# Nanobody design review: an RNA recognition motif domain-containing protein from Puia

Target sequence: MQIRIGNLNVMTTQKQLAELFFPFGKVTSSKIESSDPKGRSRRIGFIEMNNLCGKEAIRKLHLLLFMNSYIEVDEVFS

Starting nanobody (both chains are numbered sequentially): QVQLVESGGGSVQAGGSLRLSCAASGYTSSTWWYAWFRQAPGKGDERVAVIVQMLGFTNYADSVKGRFTISQDNAKNTVYLQMNSLKPEDTALYYCASGNLASLEGGGLNWGQGTQVTVSS

A model of the two together, with the target as the first chain:
Amino acid sequence: MQIRIGNLNVMTTQKQLAELFFPFGKVTSSKIESSDPKGRSRRIGFIEMNNLCGKEAIRKLHLLLFMNSYIEVDEVFS
Amino acid sequence: QVQLVESGGGSVQAGGSLRLSCAASGYTSSTWWYAWFRQAPGKGDERVAVIVQMLGFTNYADSVKGRFTISQDNAKNTVYLQMNSLKPEDTALYYCASGNLASLEGGGLNWGQGTQVTVSS
């Protein structure tokens, strides 16, 4: 499944995002959206992982305080 | 930086029990997760168990569910793996690992040197 993480701290990296999800299962992709050629964060990330592991991660991480920001964790459909 | 030192390994007959300990020292306040991994001869690493104390979350490999229990004692800075109903296929080098969310300044993964577990039939 693909998971969207919103309201990330602007300093959150792909590695940190992957680390956050690591306990729930194998992370096959971790990406942070960039706003310009300099690669500044749009405060949105995407994680790919197994459906069962991903649903548990969403349940545990939604609205977690992560790097001083309450993150929004949702499944991406279609 | 976190230092991890495993202990409690040894030889045991099938059906027996062992408890592994992972003593954590150094800067442990930012640790997000602890895990136990094992490496059997000729096989890759397998994540056996993981704990995220902040979330009250644990998870196990299917091969050990119902037999192994991970726990964390923050007063002692120690993570345990209680291994019951051991089988010969549980024979491996067991090591603990940790990850933290403050890895902006360096690598987030820390590894111990491991402790050998041998289960004879």
């Amino acid at each position: 499944m693909q998971i969207r993480i919103g309201n990330l701290n602007v300093m959150t990296t792909q590695k940190q995002l992957a680390e956050l999800f690591f306990p729930f299962g194998k992370v096959t992709s971790s990406k942070i959206e960039s706003s310009d050629p300099k690669g500044r964060s749009r405060r949105i990330g995407f994680i790919e992982m197994n459906n069962l592991c991903g649903k548990e991660a969403i349940r545990k991480l939604h609205l977690l305080l992560f790097m001083n920001s309450y993150i929004e964790v949702d499944e991406v459909f279609s | 930086q976190v230092q991890l030192v495993e202990s409690g390994g040894g030889s045991v007959q099938a059906g027996g029990s062992l408890r592994l300990s992972c003593a954590a020292s150094g800067y442990t306040s930012s640790t997000w997760w602890y895990a136990w991994f094992r490496q059997a001869p000729g096989k890759g690493d397998e994540r056996v168990a993981v704990i995220v104390q902040m979330l009250g979350f644990t998870n196990y490999a299917d091969s050990v569910k119902g037999r192994f229990t991970i726990s964390q004692d923050n007063a002692k800075n120690t993570v345990y793996l209680q291994m019951n109903s051991l089988k010969p296929e549980d024979t491996a080098l067991y090591y603990c690992a940790s990850g933290n969310l403050a890895s902006l300044e360096g690598g987030g993964l820390n590894w111990g040197q491991g402790t050998q577990v041998t289960v004879s039939s």

All structures and binding outcomes here were predicted computationally, and none was measured.

## 1. Trp32→Ile/Gly99→Arg

The binder's Trp32, in CDR1, lay against target Leu20, Pro23 and Leu61 and hydrogen-bonded to the Leu20 backbone. Gly99, in CDR3, grazed target Glu19.

What these swaps did to predicted binding was weaken it sharply. The variant could not be placed reliably, so the starting design remained the baseline. Losing the indole or crowding in an arginine could each have been responsible.

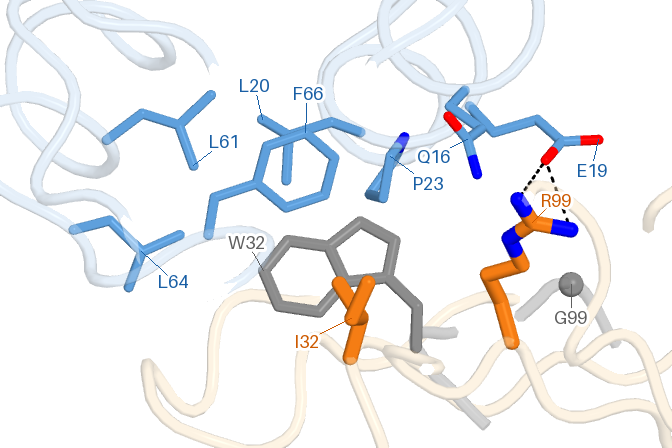
Trp32→Ile/Gly99→Arg near target Glu19, Leu20, Pro23 and Leu61, with old side chains gray, new ones orange and target residues blue. In every panel, a dashed line is a polar contact in that particular model; the text follows the consensus of the predictions, so the two can differ.

## 2. Phe57→Tyr/Leu104→Ile

The binder's Phe57, in CDR2, rested on target Pro23, Phe24 and Glu56. Leu104, in CDR3, brushed target Met11, Thr13, Gln16 and Met67.

My read of the prediction was probably no real difference in affinity, and the baseline stood. Tyr57 kept the ring's contacts and added target Lys60, while Ile104 only skimmed Gln16. The aromatic site apparently had room for a hydroxyl.

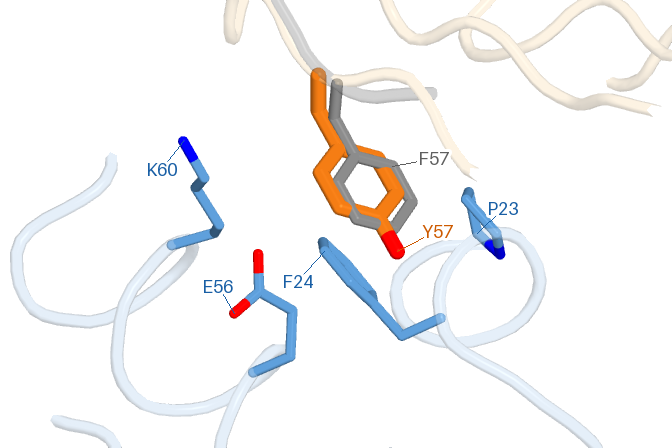
Phe57→Tyr with target Pro23, Phe24, Glu56 and Lys60.

## 3. Trp33→Leu

The binder's Trp33, in CDR1, hydrogen-bonded to target Glu19 and lay against Glu19, Phe22 and Pro23.

For Trp33→Leu, the model expected binding to fall steeply, and the swap was dropped. Leucine still touched Phe22 and Pro23 but lost Glu19, and neighboring Trp32 lost its bond to target Leu20. The indole probably mattered for both its breadth and its NH donor, neither of which leucine offers.

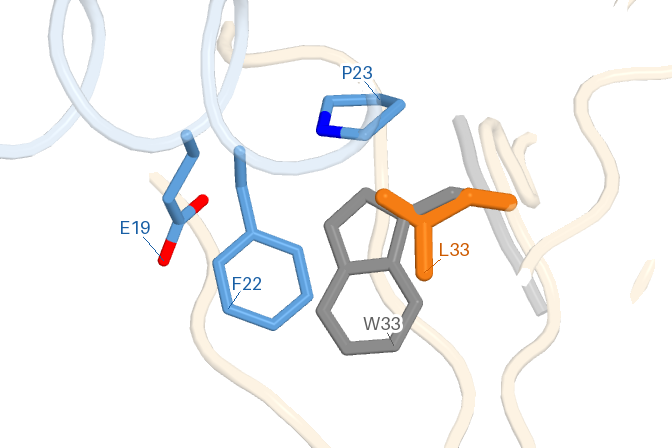
Trp33→Leu with target Glu19, Phe22 and Pro23.

## 4. Phe57→Leu/Gly107→Asn

The binder's Phe57 spanned target Pro23, Phe24 and Glu56, while Gly107, in CDR3, lightly touched target Lys15.

With both swaps applied, modelled binding was reduced, and the baseline stayed. Leu57 kept Pro23 and Phe24 but fell short of Glu56, and Asn107 found no lasting partner. New bonds from binder Trp32 and Asn59 to the target backbone did not compensate. The missing ring was a plausible cause, though not an isolated one.

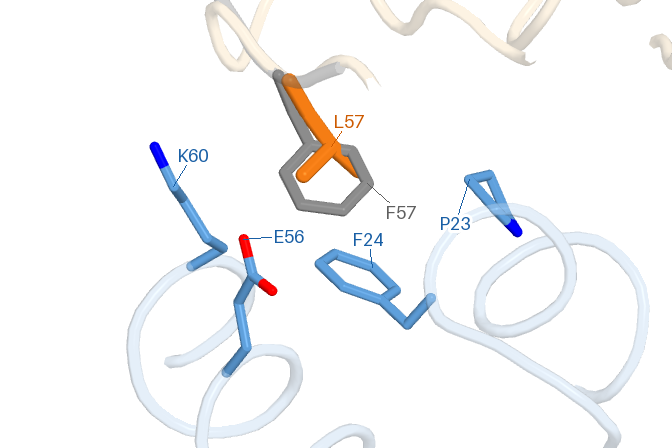
Phe57→Leu with target Pro23, Phe24, Glu56 and Lys60.

## 5. Met54→Leu/Leu104→Pro

The binder's Met54, in CDR2, had no consistent contact, and Leu104 sat loosely by target Met11, Thr13, Gln16 and Met67.

In the prediction, the pair appeared to boost binding, and it became the baseline. Leu54 grazed target Leu64, the Pro104 backbone bonded to target Thr13, and binder Trp32 gained a bond to the target's Glu19 backbone. Proline may have steadied CDR3 in a useful shape, but either swap could have contributed.

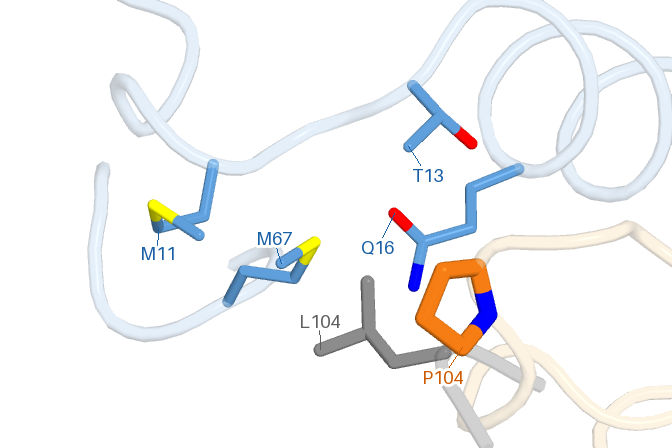
Leu104→Pro with target Met11, Thr13, Gln16 and Met67.

## 6. Leu54→Trp/Phe57→Trp/Gly99→Arg

The binder's Leu54 and Gly99 skimmed target Leu64 and Glu19, respectively. Phe57 covered target Pro23, Phe24, Glu56 and Lys60.

What this trio did to computed binding was weaken it greatly. No credible complex emerged, and it was discarded. Every swap added bulk, suggesting crowding. Arg99 had also featured in variant 1, which made it a suspect without proving the case.

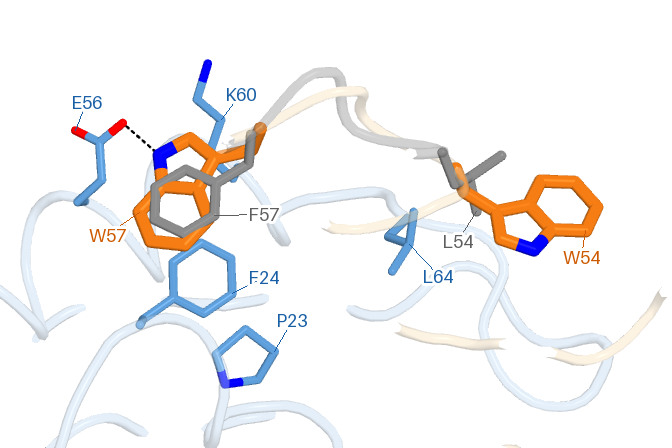
Phe57→Trp/Leu54→Trp with target Pro23, Phe24, Glu56, Lys60 and Leu64.

## 7. Phe57→Ile

The binder's Phe57 ring lay across target Pro23, Phe24, Glu56 and Lys60.

My read on Phe57→Ile was probably a large loss in predicted affinity, so phenylalanine stayed. Isoleucine held only Phe24 and Lys60, and binder Pro104 lost its bond to target Thr13. Together with the tyrosine and leucine variants, this suggested that the site needed a flat ring and that hydrophobicity alone was not enough.

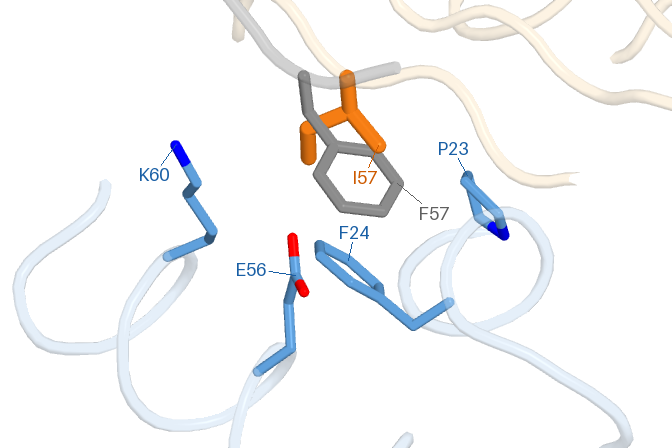
Phe57→Ile with target Pro23, Phe24, Glu56 and Lys60.

## 8. Leu109→Pro

The binder's Leu109, late in CDR3, made no sustained contact with the target.

For Leu109→Pro, the model expected binding to rise, and the variant became the baseline. Pro109 made no sustained contact either, so the contacts did not explain the gain. Proline restricts the backbone and may have helped organize the loop.

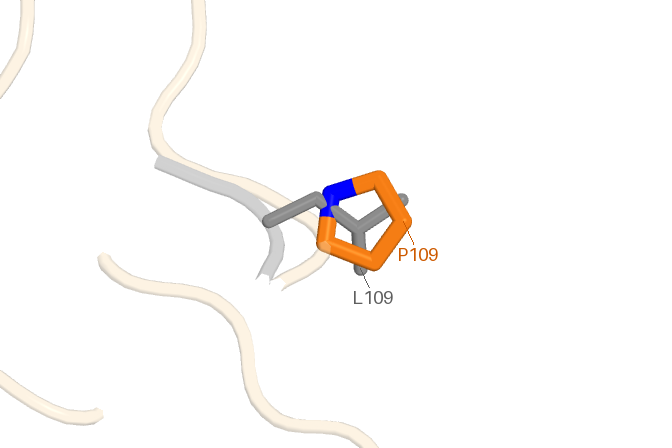
Leu109→Pro, with no target residue close enough to draw.

## 9. Leu54→Ile

The binder's Leu54 had only a glancing contact with target Leu64.

With Leu54→Ile applied, predicted binding was essentially maintained, and leucine was kept. Isoleucine gave up even that contact, so this CDR2 position probably carried little of the interface.

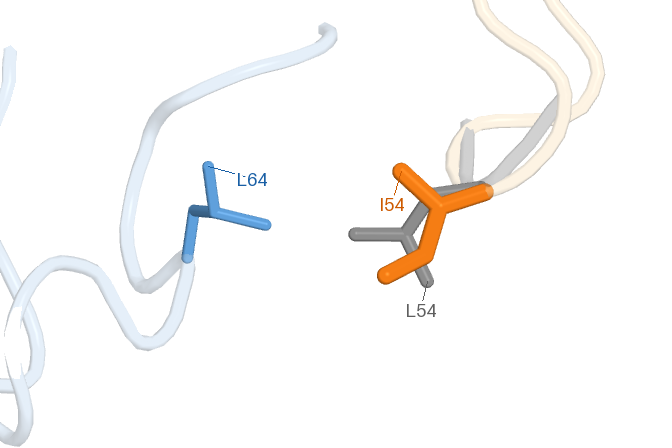
Leu54→Ile with target Leu64.

## 10. Pro104→His

The binder's Pro104 hydrogen-bonded through its backbone to target Thr13.

As computed, Pro104→His appeared to compromise binding, and it was not adopted. Histidine lost the bond and merely brushed target Met11, Thr13 and Gln16, much as leucine had. Proline cannot donate a backbone hydrogen bond, so its likely job was to hold its carbonyl in position as an acceptor.

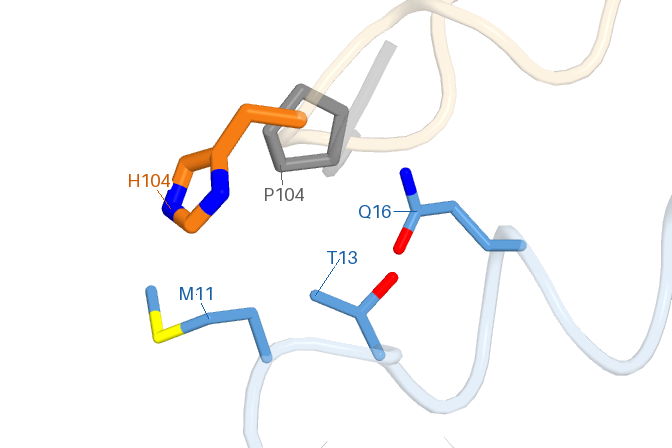
Pro104→His with target Met11, Thr13 and Gln16.

## 11. Leu101→Ile/Glu105→Thr

In CDR3, the binder's Leu101 nestled against target Glu19, Leu20 and Phe66, with a backbone bond to Gln16. Glu105 grazed target Lys15.

What the pair did to modelled binding was weaken it, leaving the baseline unchanged. Ile101 kept the packing but lost the Gln16 bond, although binder Ser103 gained one. Thr105 had no stable contact, and binder Trp32 lost its bond to target Glu19. Isoleucine's branching next to the backbone may have disturbed the loop.

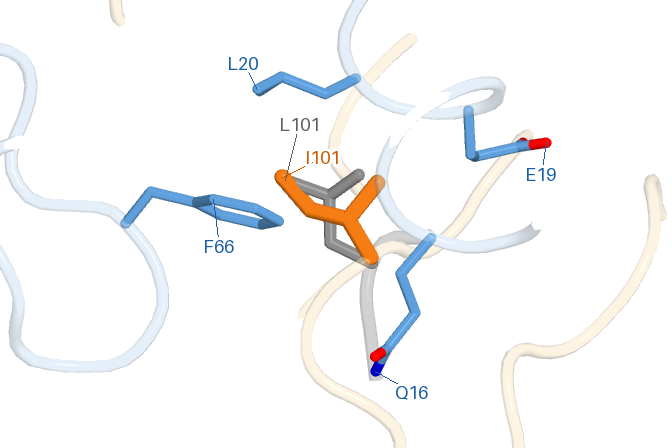
Leu101→Ile with target Gln16, Glu19, Leu20 and Phe66.

## 12. Val52→Ile/Ser103→Arg/Glu105→Thr

The binder's Val52, in CDR2, rested on target Pro23. Ser103 and Glu105 lightly touched target Gln16 and Lys15, respectively.

My read of the prediction was probably a gain in affinity, and all three swaps entered the baseline. The longer Ile52 reached target Phe24 as well as Pro23, Arg103 hydrogen-bonded to target Asn68, and Thr105 skimmed Gln16 and Glu19.

The pose also shifted. Binder Trp32 let go of target Glu19 and Leu20, while framework Phe37 met target Phe22 and framework Arg47 bonded to the target's Gly25 backbone. The gain may have come from this reseating, and no single swap could be credited.

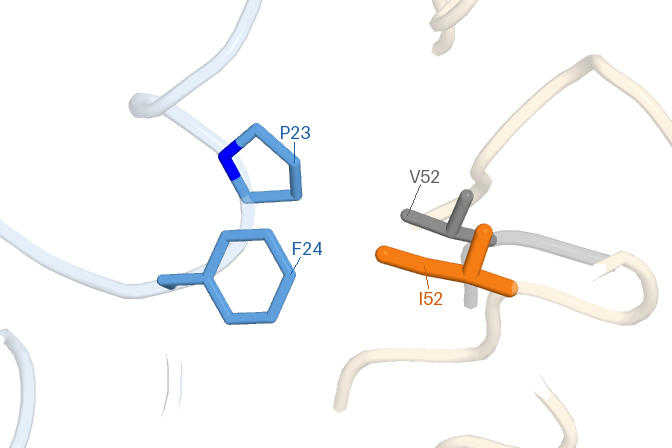
Val52→Ile with target Pro23 and Phe24.

## 13. Val50→Ile/Phe57→Thr/Pro104→Leu

In the shifted pose, the binder's Val50 (CDR2) touched target Pro23, and Phe57 covered Phe24, Glu56 and Lys60. Pro104 fitted against target Gln16, Glu19 and Phe66, with a backbone bond to Gln16.

For these swaps, the model expected binding to fall sharply, and none was kept. Ile50 retained Pro23, but Thr57 only brushed Lys60 and Leu104 only Gln16. Stripping contacts from both CDR2 and CDR3 probably explained the loss.

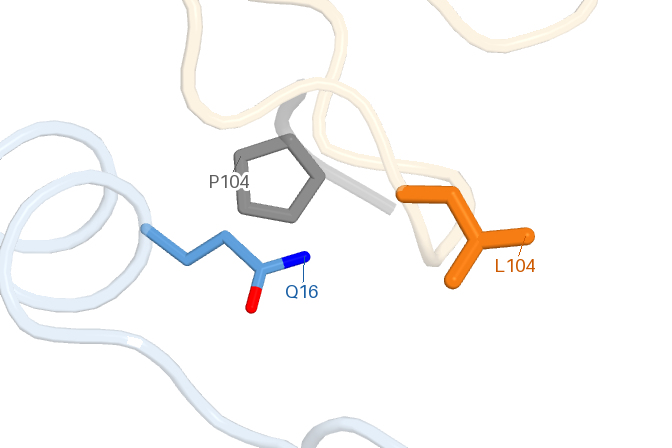
Pro104→Leu with target Gln16, the old binder laid onto the new pose.

## 14. Leu101→Ile/Gly106→Val/Pro109→Val

The binder's Leu101 now sat against target Leu20 and Leu64, and Pro109 against Phe22. The Gly106 backbone bonded to target Glu19.

With the trio applied, predicted binding was reduced, so the baseline stood. Ile101 and Val109 kept those contacts, but Val106 lost Glu19, and binder Pro104 lost its bond to target Gln16. Valine may have been unable to follow glycine's backbone path, though the other swaps could also have altered the loop.

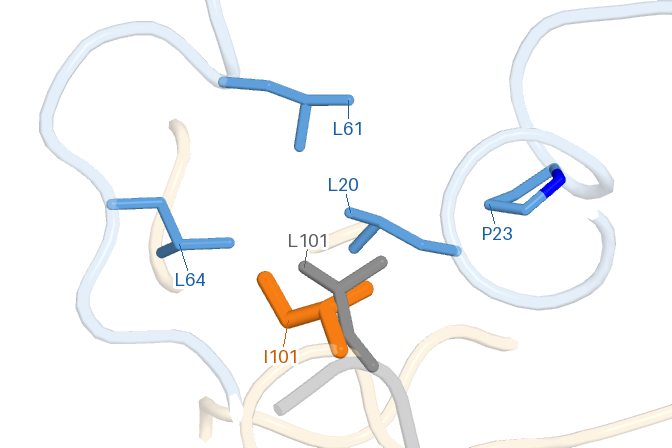
Leu101→Ile with target Leu20, Pro23, Leu61 and Leu64.

## 15. Ala102→Gly/Gly107→Gln

In CDR3, the binder's Ala102 shared a backbone-to-backbone hydrogen bond with target Met67, and the Gly107 backbone bonded to target Glu19.

In the model, the pair appeared to compromise binding severely, and it was dropped. Both bonds disappeared, with Gly102 only skimming target Gln16, Phe66 and Met67. Binder Trp32 returned to target Leu20, hinting at a slide toward the earlier pose. Extra flexibility at 102 or bulk at 107 could have unseated the loop.

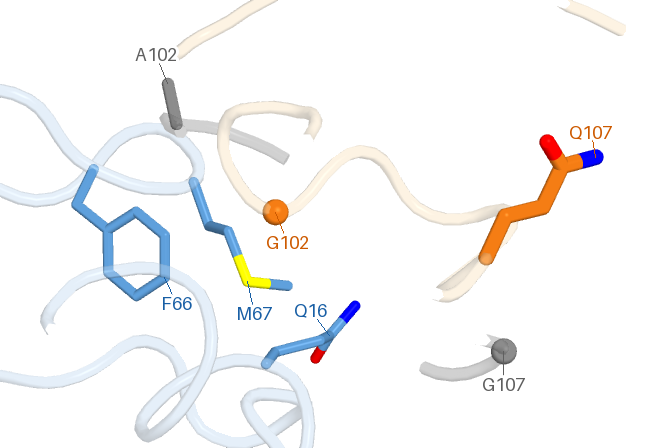
Ala102→Gly/Gly107→Gln with target Gln16, Phe66 and Met67, the old binder laid onto the new pose.

## 16. Leu101→Phe/Gly108→Leu

The binder's Leu101 contacted target Leu20 and Leu64, and the Gly108 backbone bonded to target Glu19.

What these swaps did to computed binding was weaken it substantially, and neither was retained. Phe101 traded Leu64 for Phe66, and Leu108 lost hold of the target. Binder Leu55 and Ala102 lost their bonds to target Lys60 and Met67. The larger side chains probably pushed CDR3 out of place.

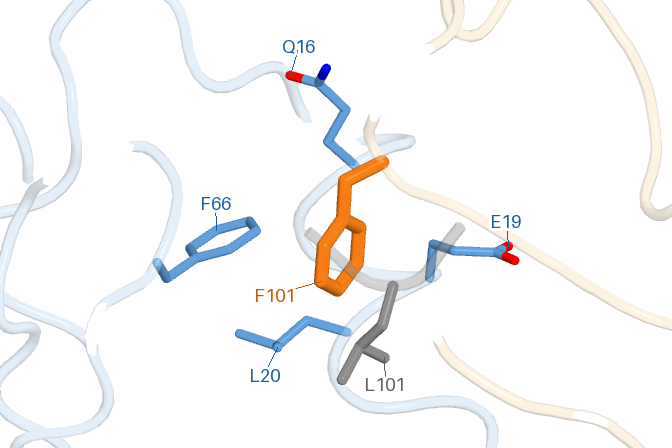
Leu101→Phe with target Gln16, Glu19, Leu20 and Phe66, the old binder laid onto the new pose.

## 17. Pro104→Leu

The binder's Pro104 was tucked against target Gln16, Glu19 and Phe66 and bonded to Gln16.

My read on Pro104→Leu was probably a large loss in predicted affinity, so proline stayed. Leucine made no lasting contact, and binder Leu101, Ala102 and Trp111 lost target Leu20, Met67 and Phe22, respectively. Such wide effects from one swap suggested that proline shaped the whole loop. This swap alone might have accounted for variant 13.

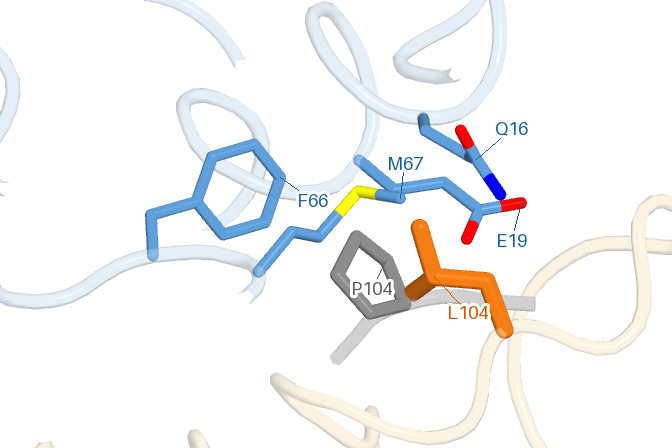
Pro104→Leu with target Gln16, Glu19, Phe66 and Met67.

## 18. Val50→Trp/Phe57→Glu/Pro104→Thr

The binder's Val50 touched target Pro23, Phe57 covered Phe24, Glu56 and Lys60, and Pro104 met Gln16, Glu19 and Phe66.

For this variant, the model expected binding to fall drastically. It gave no dependable pose and was set aside. Bulk at 50, a negative charge near target Glu56 and the missing proline were all plausible causes.

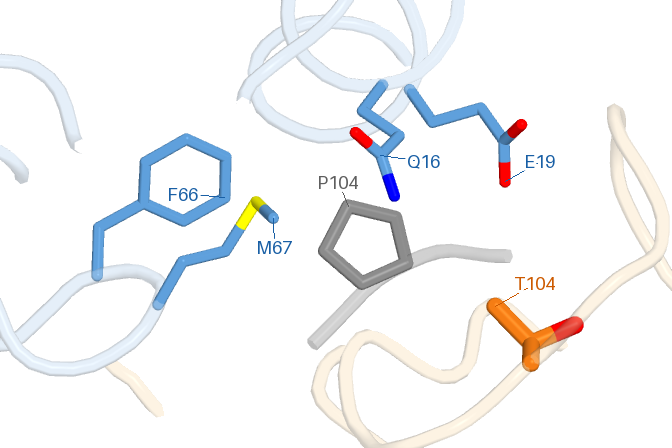
Pro104→Thr with target Gln16, Glu19, Phe66 and Met67, the variant laid onto the earlier design's pose.

## 19. Phe57→Pro/Gly106→Phe

The binder's Phe57 lay on target Phe24, Glu56 and Lys60, while the Gly106 backbone bonded to target Glu19.

With both applied, predicted binding was greatly reduced, and the baseline held. The model could not settle on a complex. Removing the CDR2 ring and adding bulk to the glycine stretch both echoed earlier losses, but their effects could not be separated.

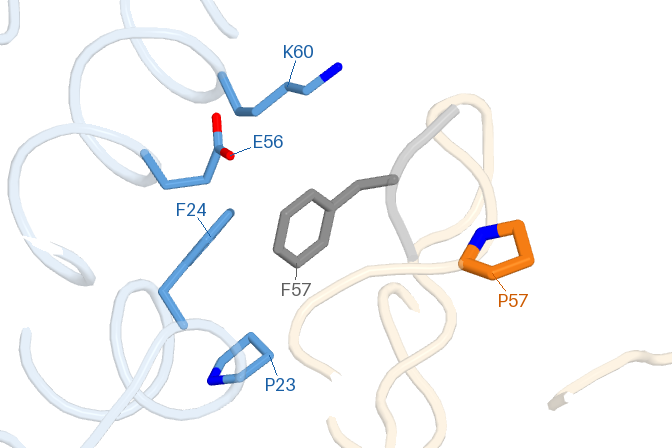
Phe57→Pro with target Pro23, Phe24, Glu56 and Lys60, the variant laid onto the earlier design's pose.

## The final design and what the predictions favor

The best design was variant 12, carrying Val52→Ile/Met54→Leu/Ser103→Arg/Leu104→Pro/Glu105→Thr/Leu109→Pro. It was predicted to bind far better than the start, with a confidently modelled interface.

Final sequence: QVQLVESGGGSVQAGGSLRLSCAASGYTSSTWWYAWFRQAPGKGDERVAVIIQLLGFTNYADSVKGRFTISQDNAKNTVYLQMNSLKPEDTALYYCASGNLARPTGGGPNWGQGTQVTVSS

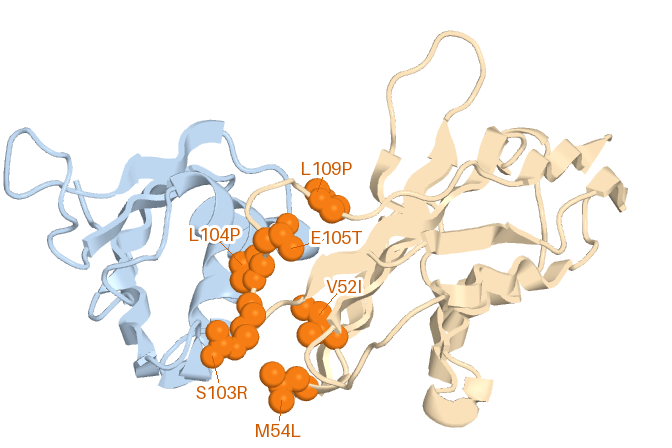
The final complex, with the target pale blue, the binder pale orange and side chains that differ from the start as orange spheres.

The predictions favored hydrophobic cover over the target's helical Phe22, Pro23 and Phe24. Binder Trp33, Phe37, Pro109 and Trp111 gathered around Phe22, and aliphatic Val50 and Ile52 met Pro23. Binder position 57 wanted phenylalanine, or possibly tyrosine, across target Phe24, Glu56 and Lys60. Binder Leu101 supplied a medium-sized hydrophobe for target Leu20 and Leu64.

Polar recognition came largely through the binder's backbone: Leu55 to target Lys60, Ala102 to Met67, Pro104 to Gln16, and Gly106 through Gly108 to Glu19. That appeared to call for prolines at 104 and 109 with the glycines left intact. Binder Arg47 added bonds to the target backbone at Phe22 and Gly25, and Arg103 reached target Asn68.

The clearest things to avoid, each shown by a lone swap, were giving up the binder's Trp33, the ring at 57 or Pro104. The predictions also disfavored arginine at 99, replacing Leu101 and adding side chains at 106 to 108, although those changes were only ever tried alongside others.